# Shaping an antibody Fv against elongation factor 1-beta

The target, elongation factor 1-beta from Halobacteriales: MQAQRTPTVTATAEVEIRVPRDGDALERDAETVLERLDAVDRAEVDGLTGVTPTLNDLQVGANVRLTLRLDGAGDPAAATREALADGFGVREVSVVEVRDPA

The starting Fv: VH: QVQLVQSGGGLVQPGGSLRVSCAASGFILNYYVMDWVRQAPGKGFEWVGRSQPYFKNPTTEYAASVRGRFTISRHTSEDLLYLELNTVKTEDTAVYFCARDVVIFRRKSRDITVSDIWGQGTMVTVSS VL: DIQMTQSPSSVSASVGDRVIITCRASQGIESNLAWYQQKPGRAPRLLIYDASRLLSGVPSRFSGRGSGTEFTLTINSLQPEDFATYYCQQDYELPWTFGGGTKVEIK

The site centres on target residues L48 to L55, which run from a strand into a loop, with E16, R21, L26, L58, Q59 and R91 nearby. Heavy-chain Y31 and Y32 of CDR-H1 and F55 of CDR-H2 cover much of the strand. CDR-H3 follows target T52 to L55, and light-chain Y49 also meets that leucine.

All structures here are predicted, and every effect on binding is computed from them rather than measured. Residues are numbered sequentially along each chain. Each mutant is made from, and compared with, the running best, initially the starting Fv.

## CDR-H3 and CDR-H1 along the strand and loop

The binder bearing heavy-chain I28→Q, I104→L and R106→Y is predicted to fall far short of the running best. Heavy-chain I28 has no lasting target contact, but I104 rests on target L55. Heavy-chain R106 forms a salt bridge with target E16, lies against T52 and hydrogen-bonds to Q59. Tyrosine cannot supply that charge, and leucine branches differently from isoleucine. The mutant cannot be placed reliably on the target, however, and no single change can be blamed.

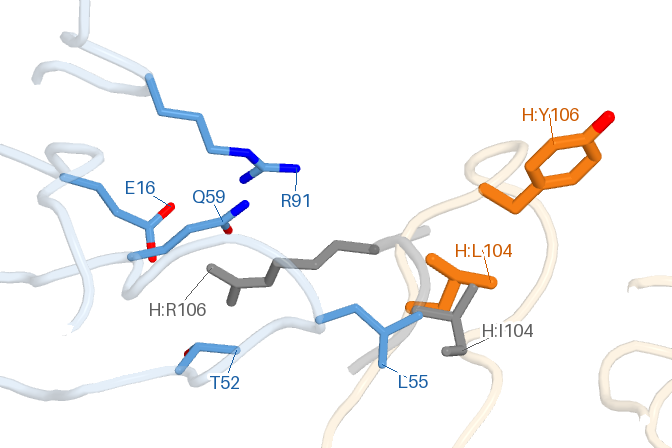
Heavy-chain R106→Y and I104→L on the earlier pose, with old side chains gray, new ones orange, and target E16, T52, L55, Q59 and R91 blue. In every panel, a dashed line is a polar contact in that particular model; the description keeps to bonds found in a majority of the models.

The heavy-chain R106→L mutant is likely to bind about as well as the running best. Leucine gives up the arginine's contacts, but also removes a positive charge from beside target R91, while heavy-chain F105 settles against target T52, T54 and Q59. These effects may cancel, which suggests that the salt bridge is replaceable. The starting Fv is retained.

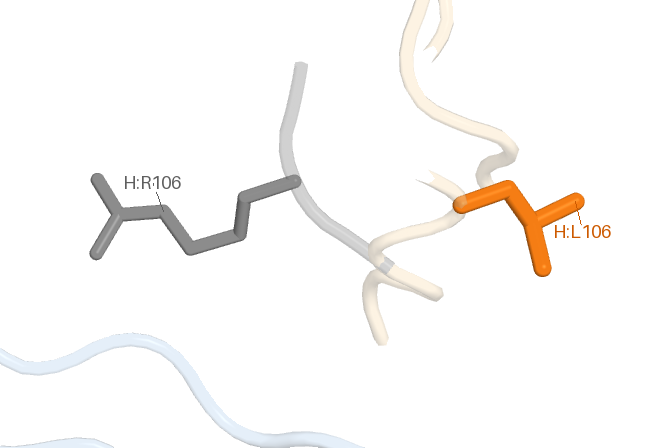
Heavy-chain R106→L, with the old binder laid onto the new pose.

If the binder acquires heavy-chain Y31→S, Y32→N and R100→G, the complex is expected to be far less stable. Heavy-chain Y31 covers target L26, V51 and L58, and heavy-chain Y32 lies on target P53. Small polar side chains probably cannot replace rings on this nonpolar surface. Glycine removes a like charge near target R21 but may loosen CDR-H3. No dependable binding geometry emerges, and the three effects cannot be separated.

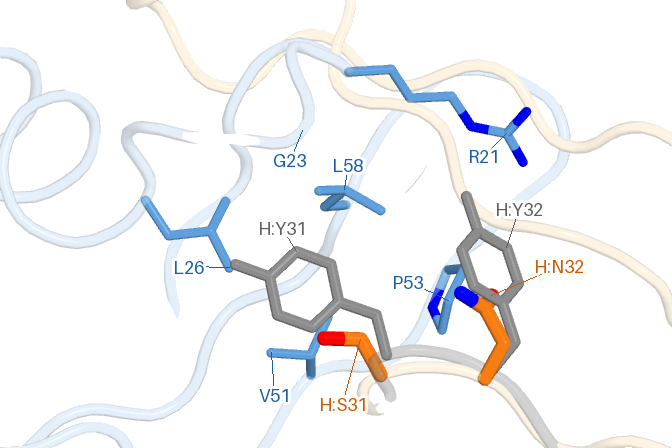
Heavy-chain Y31→S and Y32→N on the earlier pose, with target L26, V51, P53 and L58.

All told, the heavy-chain I104→M mutant is predicted to bind much more weakly. Isoleucine sits against target L55, whereas the methionine mutant finds no convincing placement. Both side chains are hydrophobic, so that property alone seems insufficient; the flexibility of unbranched methionine may be a liability.

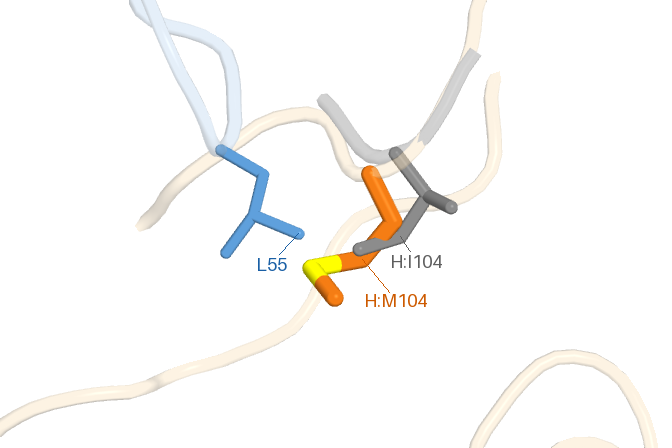
Heavy-chain I104→M beside target L55.

Heavy-chain I104→Y probably makes a better binder, according to the prediction. Tyrosine only grazes target L55, so tighter local packing is not the explanation. Heavy-chain F105 now lies against target T52, T54 and Q59, while heavy-chain R106 loses its bridge to target E16 and its packing on T52. The loop's rearrangement may contribute, although a similar exchange brings no gain with R106→L. This mutant becomes the running best.

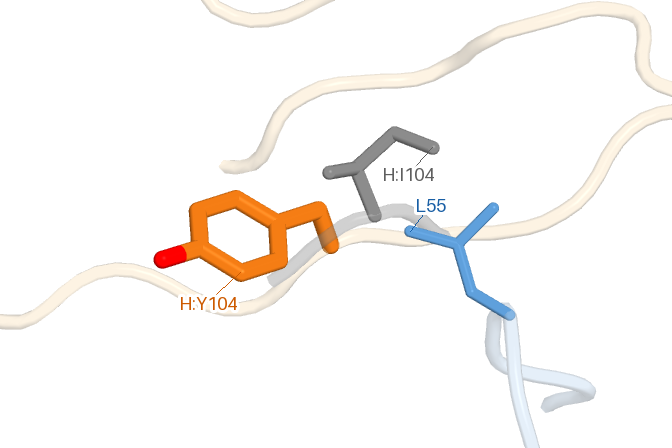
Heavy-chain I104→Y beside target L55.

In silico, the affinity of the mutant with heavy-chain R100→K and V103→A plus light-chain Y49→W declines sharply. Heavy-chain V103 contacts target T52 and makes a backbone hydrogen bond with P53, while light-chain Y49, a framework residue, leans on target L55. Alanine could keep the hydrogen bond but offers less packing surface, tryptophan may crowd the leucine, and lysine keeps the positive charge near target R21. Without a trustworthy model of this complex, these remain possibilities.

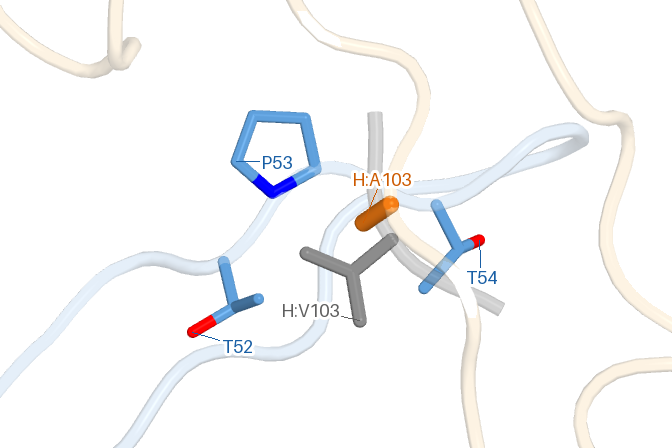
Heavy-chain V103→A on the earlier pose, with target T52, P53 and T54.

## CDR-H2 and the base of CDR-H3

The binder bearing heavy-chain P58→F, Y104→V and D116→E is predicted to outperform the running best. Heavy-chain position 58 makes no steady target contact with either residue. Valine restores packing against target L55. In the running best, heavy-chain D116 forms a salt bridge with target R21; glutamate, one methylene longer, keeps it and also reaches target L55.

Elsewhere, heavy-chain F55 gains contact with target T49, and heavy-chain R106 recovers target E16 and T52. In exchange, heavy-chain Y31 leaves target L58, and heavy-chain F105 leaves target T52 and T54. Fuller enclosure of target L55 plausibly helps, but the credit belongs to the three changes together, and all are carried forward.

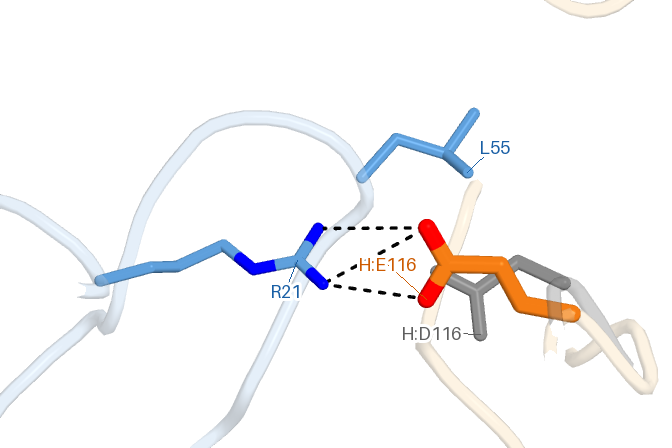
Heavy-chain D116→E with target R21 and L55.

The heavy-chain F55→I mutant is likely to bind far less tightly than the running best. Phenylalanine spreads across target L48, T49, G50 and V51, whereas isoleucine merely brushes L48 and G50. Glycine leaves a strand's backbone exposed, and a broad ring probably covers that flat patch better than a short, branched side chain.

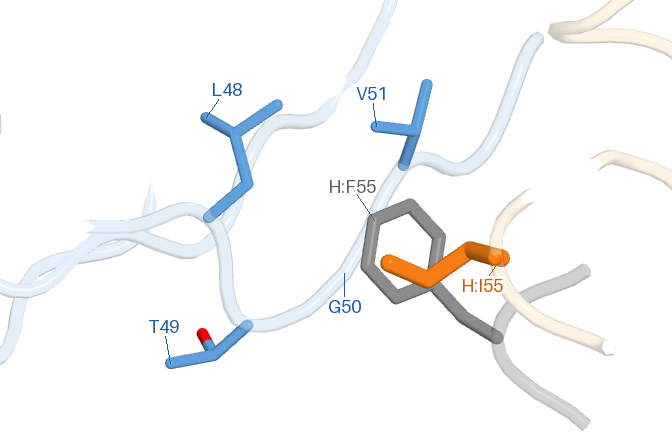
Heavy-chain F55→I with target L48, T49, G50 and V51.

## Where the light chain meets the target loop

If the binder acquires light-chain L55→Y, the complex is expected to be about as stable as before. This CDR-L2 position touches target L55 with either side chain. The larger ring apparently fits without adding anything useful, so the light chain keeps its leucine.

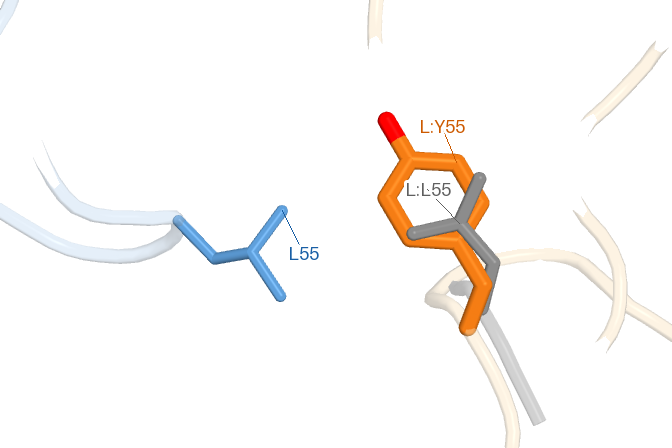
Light-chain L55→Y beside target L55.

All told, the mutant with heavy-chain V104→F and light-chain Y49→W is computed to bind much more weakly. Both original residues press on target L55, and enlarging them together may overcrowd it; no reliable arrangement of the complex is found. Heavy-chain position 104 accepts tyrosine in an earlier background, and light-chain Y49→W now appears in two poor mutants. Suspicion therefore leans toward tryptophan, though neither mutant isolates it.

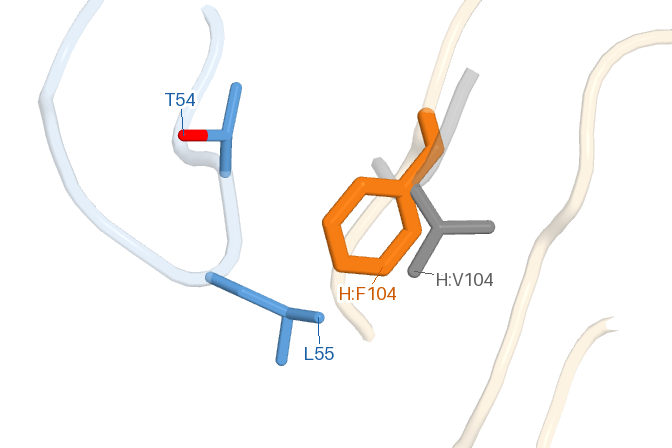
Heavy-chain V104→F on the earlier pose, with target T54 and L55.

## The central strand and its charged flanks

Heavy-chain Y31→F with R106→K is predicted to make a far worse binder. Heavy-chain Y31 lies on target L26 and V51, and phenylalanine removes only its hydroxyl. Lysine preserves the charge facing target E16 but lacks arginine's reach and versatile hydrogen bonding. The mutant has no well-defined bound position, and the old contacts do not readily explain so large a loss, given the earlier tolerance of heavy-chain R106→L.

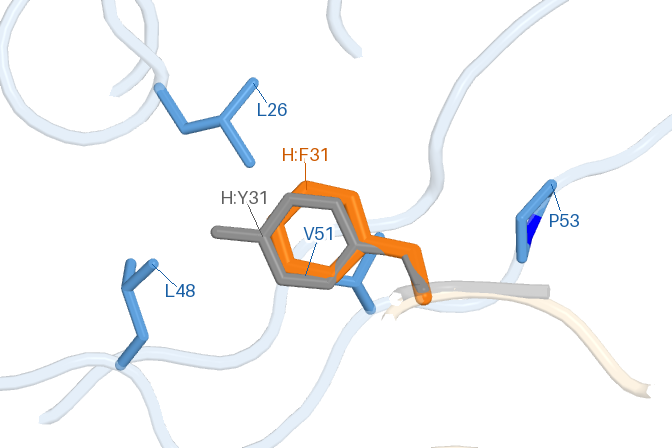
Heavy-chain Y31→F on the earlier pose, with target L26, L48, V51 and P53.

In silico, the affinity of the heavy-chain R100→Q and V102→L mutant drops steeply relative to the running best. Glutamine should ease any repulsion from target R21. Heavy-chain V102, however, nestles against target P53, T54 and L55, where leucine may be too long. The mutant's placement is uncertain, and this pair alone cannot show which change matters.

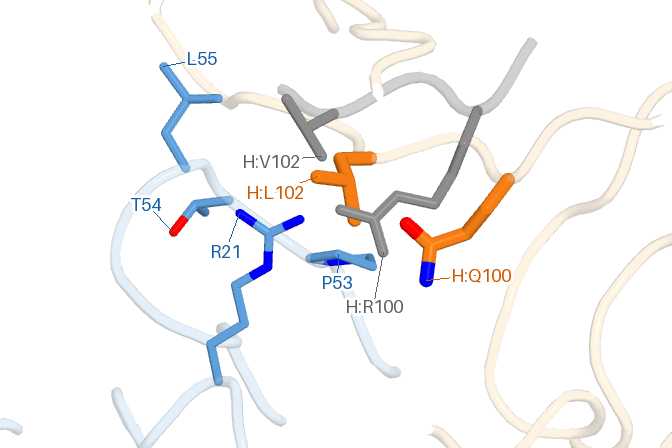
Heavy-chain V102→L and R100→Q with target R21, P53, T54 and L55.

The binder bearing heavy-chain F105→E and light-chain D91→V is predicted to outperform the running best. Neither position holds a steady target contact before or after, and heavy-chain V104 even loses its packing against target L55. The contacts do not explain the gain, though moving a negative charge from CDR-L3 to CDR-H3 might alter how the loops sit. Both changes are carried forward.

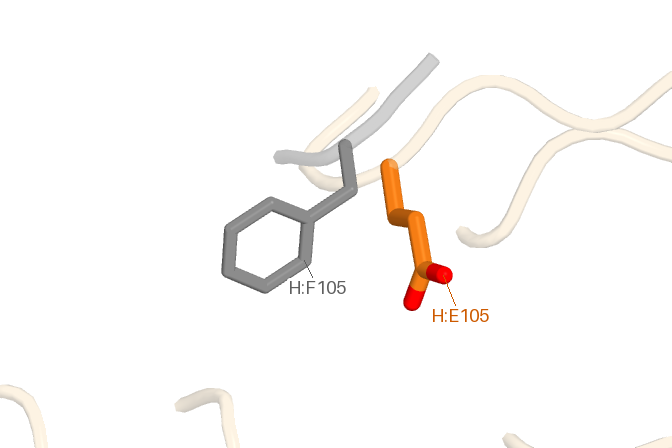
Heavy-chain F105→E in close-up.

The heavy-chain V102→L mutant is likely to bind far less tightly than the running best. Leucine still meets target P53, T54 and L55, but heavy-chain E116 and light-chain L55 both lose contact with target L55. The extra carbon seems to wedge these neighbours away from the target loop. This change could also account for the earlier loss alongside heavy-chain R100→Q.

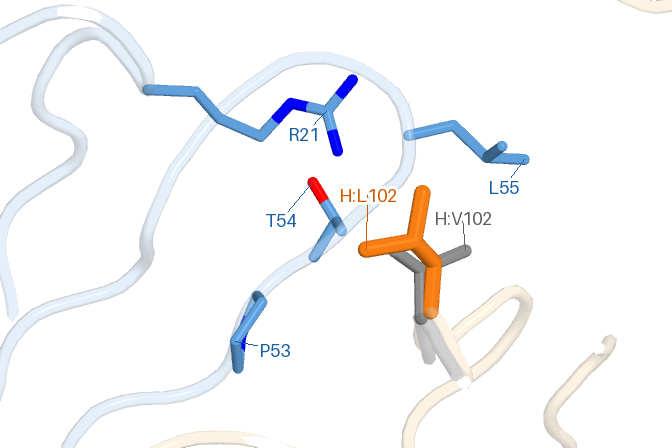
Heavy-chain V102→L with target R21, P53, T54 and L55.

If the binder acquires heavy-chain R100→I and D111→T, the complex is expected to be less stable. Isoleucine removes the like charge near target R21 and makes no lasting contact, while heavy-chain position 111 has none in either form. Heavy-chain R106 even gains a hydrogen bond to target T52. The contacts leave the decline unexplained; either original residue might help support CDR-H3.

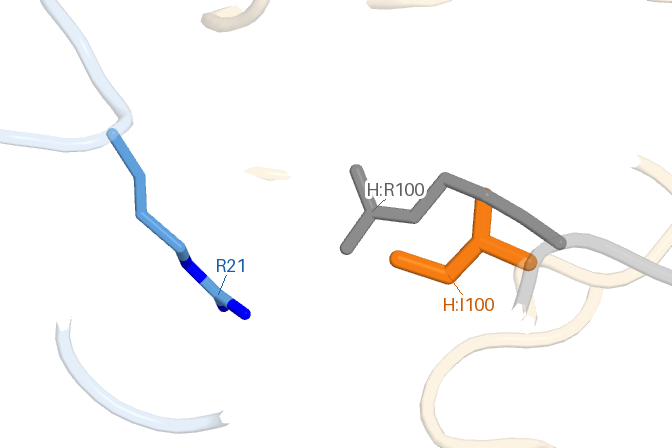
Heavy-chain R100→I beside target R21.

## The whole interface

The best design carries heavy-chain P58→F, I104→V, F105→E and D116→E, together with light-chain D91→V. It is predicted to bind far better than the starting Fv, and its interface is modelled with confidence.

Its sequence: VH: QVQLVQSGGGLVQPGGSLRVSCAASGFILNYYVMDWVRQAPGKGFEWVGRSQPYFKNFTTEYAASVRGRFTISRHTSEDLLYLELNTVKTEDTAVYFCARDVVVERRKSRDITVSEIWGQGTMVTVSS VL: DIQMTQSPSSVSASVGDRVIITCRASQGIESNLAWYQQKPGRAPRLLIYDASRLLSGVPSRFSGRGSGTEFTLTINSLQPEDFATYYCQQVYELPWTFGGGTKVEIK

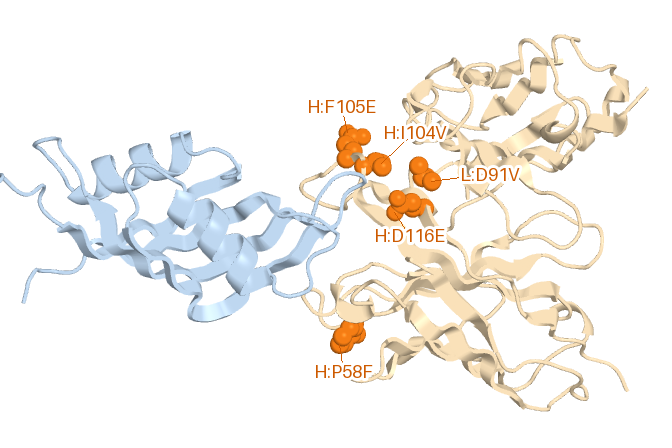
The final complex, with the target pale blue, the binder pale orange and side chains that differ from the start as orange spheres.

Along the target strand, the predictions favor aromatic cover: most clearly heavy-chain F55 over target L48 to V51, with heavy-chain Y31 on target L26 and V51 and heavy-chain Y32 on target P53. They favor a compact valine at heavy-chain 102, beside V103 and its backbone hydrogen bond. Target L55 is best surrounded by heavy-chain V102 and E116 and light-chain Y49 and L55, the last of which can also be tyrosine.

At the flanks, the favored design pairs heavy-chain E116 with target R21 and heavy-chain R106 with target E16, although the latter bridge appears dispensable in some backgrounds. Heavy-chain 104 does well with tyrosine, or with valine alongside other changes, but poorly with methionine.

The predictions also argue against isoleucine at heavy-chain 55 and leucine at heavy-chain 102. More tentatively, because the evidence comes from combined changes, they discourage tryptophan at light-chain 49 and replacement of heavy-chain Y31, Y32 or R100, even though that arginine sits near a like charge.